Designing a nanobody against the calcitonin gene-related peptide type 1 receptor

The surface this nanobody covers on the calcitonin gene-related peptide type 1 receptor spans a helix near the start of the target chain, several loops rich in aromatic residues, and a stretch near the chain's end. Charged and polar groups lie among its hydrophobic patches.

Target sequence: MAQAEEEGFNQTELGVTRNKIMTAQYECYQKIMQDPIQQGEGLYCNRTWDGWLCWNDVAAGTESMQYCPDYFQDFDPSEKVTKICDQDGNWFRHPYSNRTWTNYTLCNNSTHEKVKVCSNCELKSALDFKTAQ

Starting nanobody: DVQLVESGGGLVQAGGSLRLSCAASGFTIIFRAMYWGRQAPGKGREWVSGIDQYGTNTYYADSVKGRFTISRDNAKNTLYLQMNNLKPEDTALYYCARALGPDGLDVYWGQGTQVTVSS

Co-folded model of the target and the binder:
């Protein structure tokens, strides 16, 4: 792992967080390549990396859960991240973007303040904005 | 407590400039996608600009391209919007926002700062 000491305080903090995420991603891709092929009958969602966490194969119709990652100080490590495998064996896709989505909302509730999110606003999805670029 | 607090709004004549700031507290903006949105009176909220979690890619609504510049200062935990050549149609309450997850779909909105552009 590269150290960022010669680049100052901001680069050091960036380097630590970057290293945690890159290490988790590397470990995830190793598991994806090395874990046995799913042997059960029925539909399942394939193992995947969502950008912050690794998800194992799960049966269709399953809501998979993990603890929130420790990348950010404001994440509550006792809360859970969820990812839904739908009945067709596909990871759930957010209806506004048609991209796979992992639910991190509970990780961000460590202050007990309600998040002001307009989840039903057609133009409020940041991913739709990014995709339209 | 997690907060996003916008500042730098005000009254400005058309053709003028303003720089909005969004100070984050209770979390770090490092590796978080960040956005600016705005809401004009009687209209829905619209996206204005975005910057990805790495600071590599920036995004702009067509109506502000070439006039507005988004930037982030990780050391100050602050997001900026430089607004040049302001027009009356830029009049709105401006909000910053932070992505809740790595996919950037849901956001936490700030309190907003008013920008009023007069003829």
């Amino acid at each position: 792992m590269a150290q960022a000491e010669e680049e100052g305080f901001n680069q050091t903090e960036l380097g630590v967080t970057r290293n945690k995420i890159m290490t988790a991603q590397y470990e995830c891709y190793q598991k994806i390549m090395q874990d046995p092929i799913q042997q059960g009958e029925g539909l399942y969602c394939n193992r995947t990396w969502d950008g912050w966490l690794c998800w194992n194969d799960v049966a269709a119709g399953t809501e998979s859960m993990q603890y929130c990652p420790d990348y950010f100080q404001d994440f509550d490590p006792s809360e859970k991240v969820t990812k839904i495998c739908d009945q067709d064996g596909n990871w759930f896709r957010h209806p506004y973007s048609n991209r796979t989505w992992t639910n991190y909302t509970l990780c961000n509730n460590s202050t007990h303040e309600k998040v002001k999110v307009c989840s039903n606003c057609e133009l409020k999805s940041a991913l739709d904005f990014k995709t339209a670029q | 407590d997690v907060q996003l607090v916008e500042s730098g709004g005000g009254l400005v004549q058309a053709g003028g400039s303003l720089r909005l700031s969004c100070a984050a507290s209770g979390f770090t903006i490092i590796f978080r996608a960040m956005y600016w949105g705005r809401q004009a009176p009687g209209k829905g909220r619209e996206w204005v600009s975005g910057i990805d979690q790495y600071g590599t890619n920036t995004y702009y609504a067509d109506s502000v391209k070439g006039r507005f510049t988004i930037s982030r200062d990780n050391a100050k935990n602050t997001l900026y919007l430089q607004m040049n050549n302001l027009k009356p149609e830029d009049t709105a309450l401006y909000y910053c926002a932070r992505a809740l997850g790595p996919d950037g779909l849901d956001v936490y909105w700030g309190q907003g700062t008013q920008v009023t552009v007069s003829s």

Every complex here is modeled, so structures and binding outcomes alike are predictions rather than measurements. Residues are numbered sequentially along each chain, not by an antibody scheme. Each variant is made from, and compared with, the best design so far, called the reference.

1. The binder's Q53, in CDR2, has no steady contact with the target. Does Q to M at position 53 bring stronger predicted binding than the starting design has? Yes, stronger binding is predicted, and this variant becomes the reference. M53 rests against target G51, while binder D1 leaves target E113 and binder R32 leaves target W52. A flexible, nonpolar side chain probably suits this loop better than a polar amide.

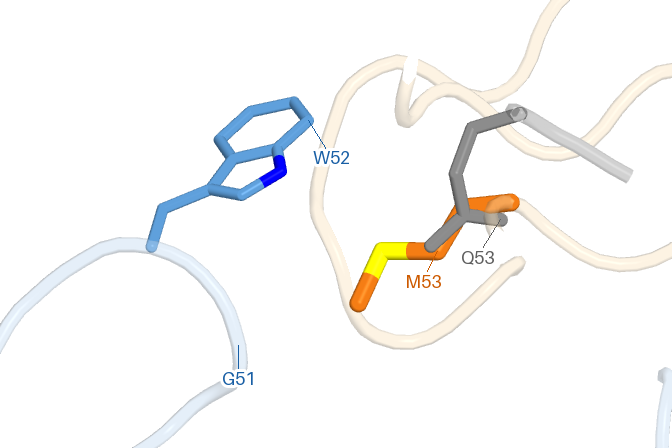
Q to M at position 53 beside target G51 and W52, with the old side chain gray, the new one orange and target residues blue. These views use one predicted model apiece and draw its polar contacts as dashes; the text counts only contacts that most of the models share.

2. In CDR3, binder P102 nestles against target D50, G51, W52 and Y104, and binder Y108 touches target V115. What's the verdict on P to Y at position 102 with Y to V at position 108? Strongly unfavorable: predicted binding is far weaker, and the reference stands. The variant cannot be placed reliably on the target. Tyrosine may be too bulky for proline's niche, but either mutation could be responsible.

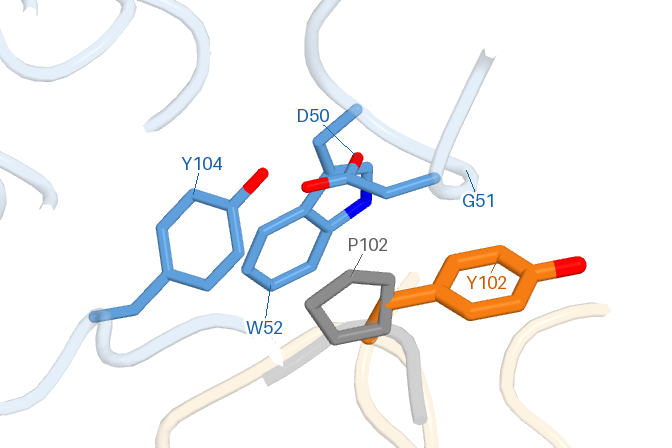
P to Y at position 102, with target D50, G51, W52 and Y104.

3. Binder R32, in CDR1, touches target F72 and forms a salt bridge with D74; binder Y59, in CDR2, lies against target F129, K130 and Q133. Is the variant with R to I at position 32 and Y to F at position 59 predicted to bind worse? No, it is about equivalent, and the reference stays. I32 keeps target F72 without the salt bridge, and F59 meets target A126 and F129. Hydrogen bonds to target N108 also disappear, so new nonpolar packing may offset polar losses.

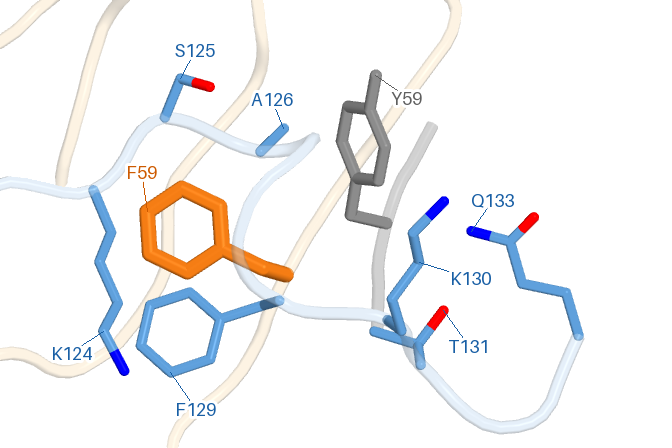
Y to F at position 59, with target residues including A126, F129, K130 and Q133.

4. In CDR2, binder D52 has no steady partner, and Y54 only grazes target Q25. Weaker or stronger: predicted binding with D to E at position 52 and Y to F at position 54? Stronger, and both mutations carry forward. The binder shifts its pose, with E52 reaching target K130 and F54 settling against L14, R18 and I21 on the target's early helix. The longer acid and the less polar ring both plausibly help, though their contributions cannot be separated here.

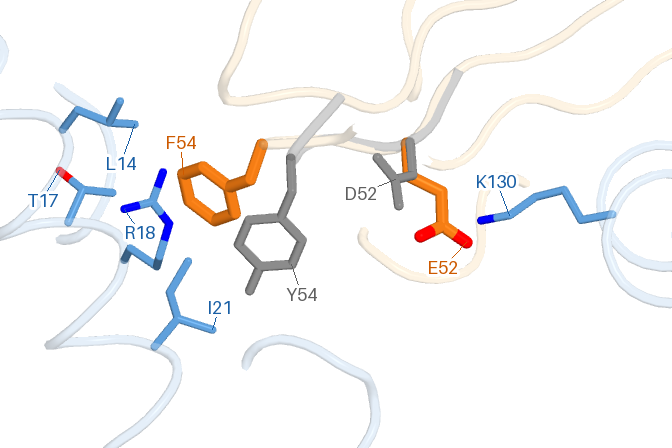
Y to F at position 54 and D to E at position 52, with the old binder laid onto the new pose near target L14, T17, R18, I21 and K130.

5. Binder E52 touches target K130, while binder D106, in CDR3, hydrogen-bonds to target H94 and W101 and pairs with the charge of K116. Is the predicted effect on affinity of E to D at position 52 and D to E at position 106 positive, negative, or null? Negative, so neither is kept. D52 loses target K130; E106 touches target H94, W101 and V117 but gives up the W101 hydrogen bond and the salt bridge. Charge is unchanged, which suggests that side-chain length matters at one or both positions.

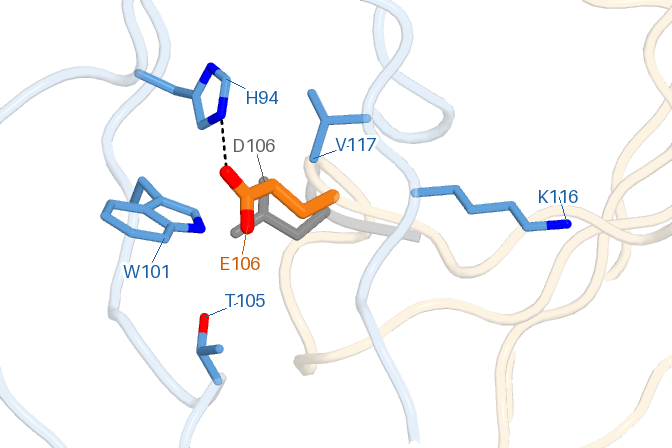
D to E at position 106, with target H94, W101, T105, K116 and V117.

6. Binder G101, in CDR3, just brushes target W52 and Y104. Does G to A at position 101 strengthen predicted binding? No, binding weakens in the model, and glycine stays. A101 presses on target Y104, but hydrogen bonds from neighboring CDR3 residues to target H94, T102 and N108 vanish. The added methyl group probably crowds the loop or restricts its backbone.

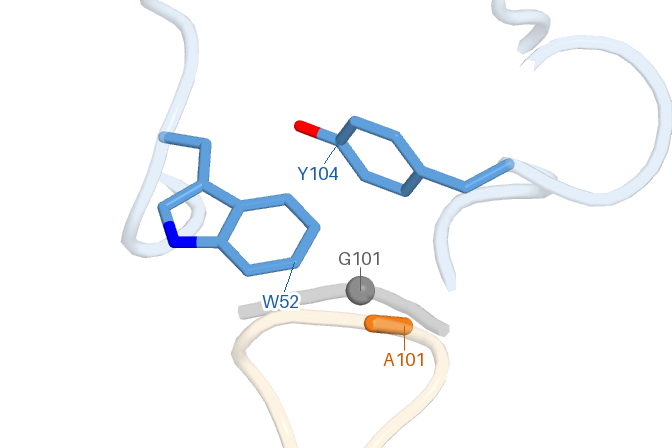
G to A at position 101, with target W52 and Y104.

7. Binder Y59 lies along target F129, K130 and Q133, and binder P102 sits among target D50, G51, W52 and Y104. What's the verdict on Y to K at position 59 with P to R at position 102? Unfavorable, with weaker predicted binding, and both are dropped. The pose shifts and K59 finds no steady partner, while R102 touches target G51, W52 and Y104 and hydrogen-bonds to the D50 backbone. The cost may come from losing tyrosine's packing, proline's rigidity, or both.

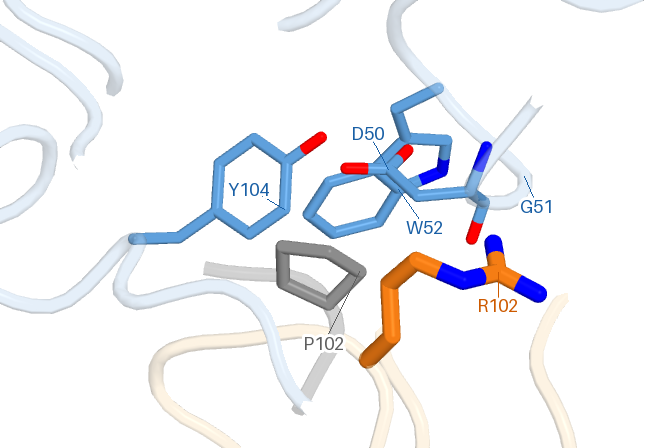
P to R at position 102, with target D50, G51, W52 and Y104.

8. Binder R32 now touches target W52, forms a salt bridge with D74 and hydrogen-bonds to N108. Is the variant with R to S at position 32 expected to bind worse than the reference? Yes, it is worse, and arginine stays. S32 makes no lasting contact, and binder R98 and L100 lose their hydrogen bonds to target N108. Since the earlier isoleucine variant holds level without the salt bridge, serine's likely problem is being too small to offer packing instead.

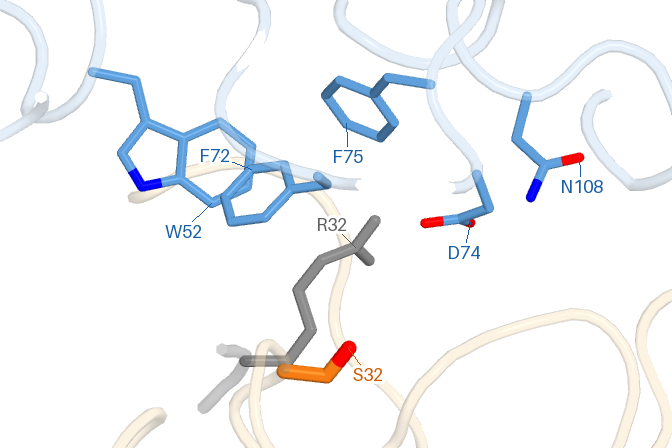
R to S at position 32, with target W52, F72, D74, F75 and N108.

9. Binder F31, in CDR1, leans on target L14, T17 and F72. Weaker or stronger: modeled binding with F to N at position 31? Neither; it is about the same, and the reference is retained. N31 still reaches target T17 and F72, though not L14, and binder Y108 picks up target K116. An aromatic ring seems dispensable here.

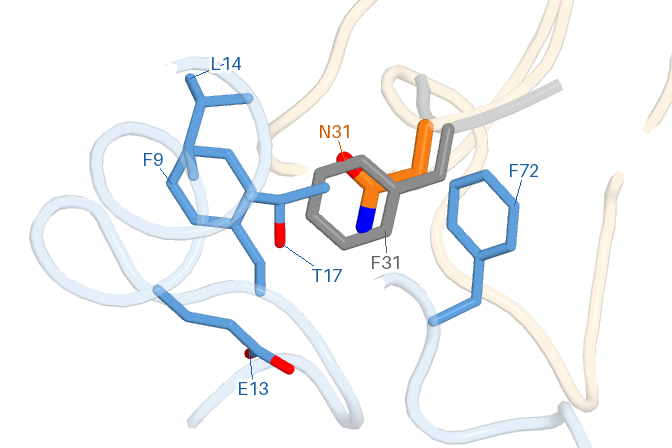
F to N at position 31, with target F9, E13, L14, T17 and F72.

10. Binder F54 covers target L14, R18 and I21. Is the effect of F to V at position 54 on computed affinity positive, negative, or null? Negative, so phenylalanine remains. V54 has no steady contact, binder M53 loses target F72, and binder F27 loses target D74. Being hydrophobic is apparently not enough, as the side chain must also reach the helix.

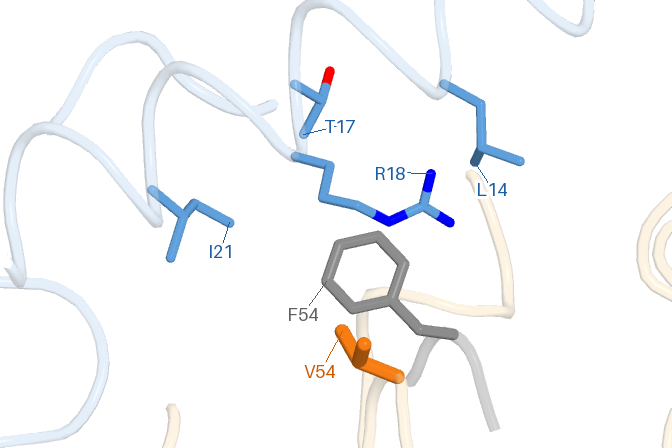
F to V at position 54, with target L14, T17, R18 and I21.

11. Binder G55, in CDR2, has no steady contact, whereas binder R98, in CDR3, forms a salt bridge with target D74 and a hydrogen bond with N108. Do G to E at position 55 and R to N at position 98 bring stronger predicted binding? Yes, and this variant becomes the reference. E55 only skims target R18, N98 has no steady partner, and contacts appear between binder V2 and target S110 and T111, and between binder Y35 and target F129. Attraction to target R18 may help, but the contacts do not clearly explain the gain or single out either mutation.

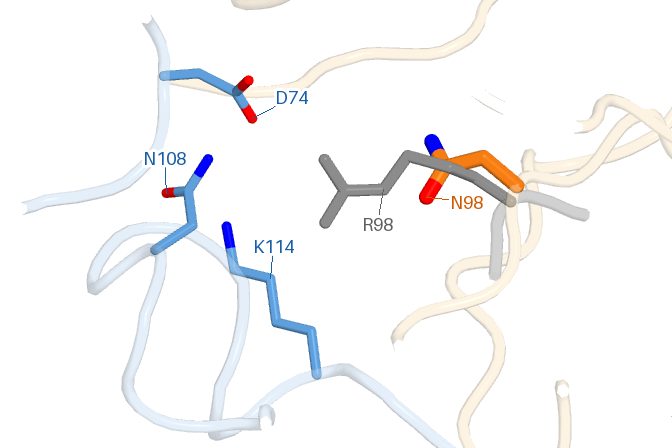
R to N at position 98, with target D74, N108 and K114.

12. Binder E55 lies at the edge of target R18, and binder P102 still meets target D50, G51, W52 and Y104. What's the verdict on E to K at position 55 with P to A at position 102? Very unfavorable, with far weaker predicted binding, and neither is kept. K55 has no steady contact, A102 retains only target G51 and W52, and hydrogen bonds to target R18, S119 and L123 are lost. Repulsion from target R18 and an underfilled niche could both contribute.

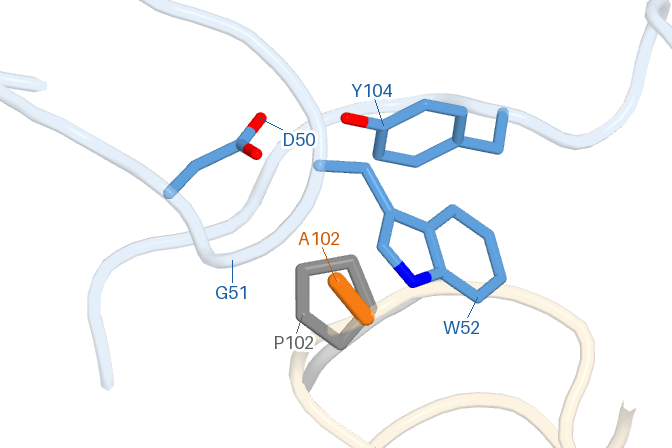
P to A at position 102, with target D50, G51, W52 and Y104.

13. Binder F31 touches target E13, L14, T17 and F72, and binder E52 forms a salt bridge with target K130. Is the variant with F to N at position 31 and E to F at position 52 predicted to bind worse? Yes, far worse, and it is discarded. No dependable pose emerges. Because N31 alone is tolerated in an earlier reference, suspicion falls on replacing the lysine's acidic partner with a bulky ring, though a combined effect is possible.

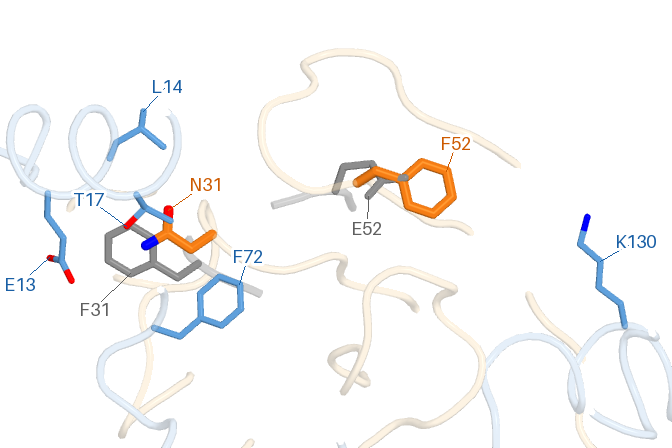
F to N at position 31 and E to F at position 52, with target E13, L14, T17, F72 and K130.

14. Binder F54 lies on target L14, T17, R18 and I21, its backbone hydrogen-bonding to R18; binder D106 hydrogen-bonds to target W101 and touches T105 and V115. Weaker or stronger: predicted binding with F to Y at position 54 and D to E at position 106? Far weaker, so the reference holds. Y54 leaves the early helix for target F129, and E106 touches target W101, V115 and V117 without the hydrogen bond. The hydroxyl may suit the helix's nonpolar patch poorly, and the longer acid may fit badly, but neither effect is isolated.

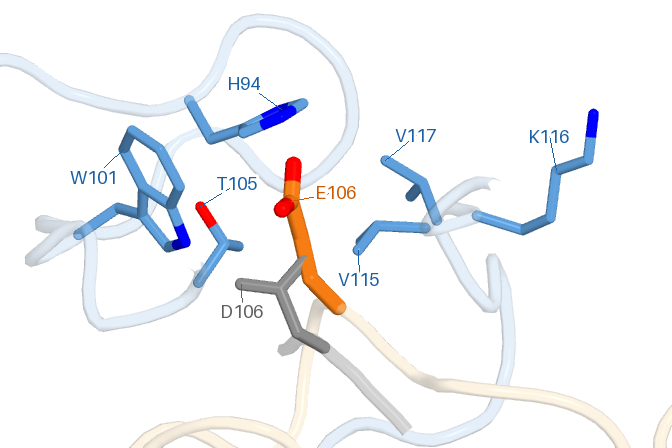
D to E at position 106, with target H94, W101, T105, V115, K116 and V117.

15. In CDR1, binder G26 grazes target D74, with which binder R32 forms a salt bridge. Is the predicted effect on affinity of G to A at position 26 and R to W at position 32 positive, negative, or null? Strongly negative, and both are rejected. The modeled placement is too uncertain to read contacts from. Tryptophan removes the charge and may not fit, while alanine could strain the loop.

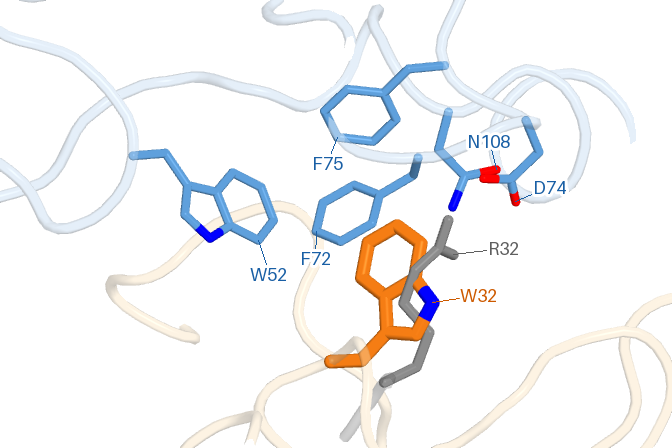
R to W at position 32, with target W52, F72, D74, F75 and N108.

The best design overall is variant 11, carrying D to E at position 52, Q to M at 53, Y to F at 54, G to E at 55 and R to N at 98. Its predicted binding is far better than the starting nanobody's, with moderate confidence in the modeled interface.

Final nanobody: DVQLVESGGGLVQAGGSLRLSCAASGFTIIFRAMYWGRQAPGKGREWVSGIEMFETNTYYADSVKGRFTISRDNAKNTLYLQMNNLKPEDTALYYCANALGPDGLDVYWGQGTQVTVSS

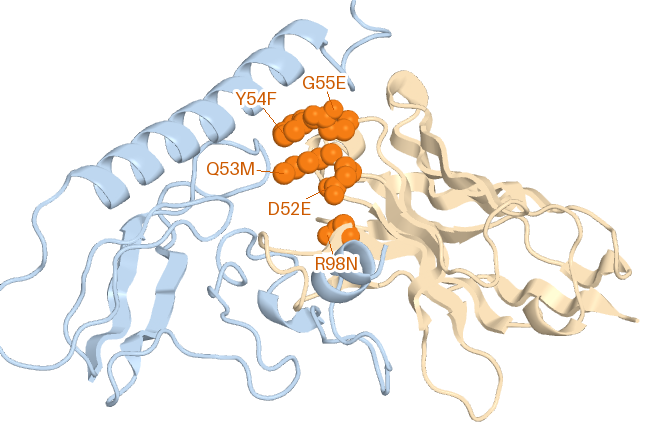
The final complex, with the target pale blue, the binder pale orange and side chains that differ from the start as orange spheres.

What does this target want from a binder? In CDR2, the predictions favor an acid at 52 long enough to reach target K130, methionine at 53 against target F72, and phenylalanine at 54 on the helix around target L14 and I21. Glutamate at 55 and asparagine at 98 are favored as a pair. Elsewhere, the models support keeping arginine at 32 facing target D74, an aromatic ring at 59 on target F129, glycine at 101, proline at 102 beside target W52 and Y104, and a short acid at 106 near target W101. Binder W47 and L105 also pack broadly but are untested, while position 31 tolerates a smaller polar residue.

The predictions argue directly against serine at 32, valine at 54 and alanine at 101. With less certainty, because those mutations come in pairs, they also discourage tryptophan at 32, aspartate or phenylalanine at 52, tyrosine at 54, lysine at 55 or 59, replacing proline at 102, and lengthening the acid at 106.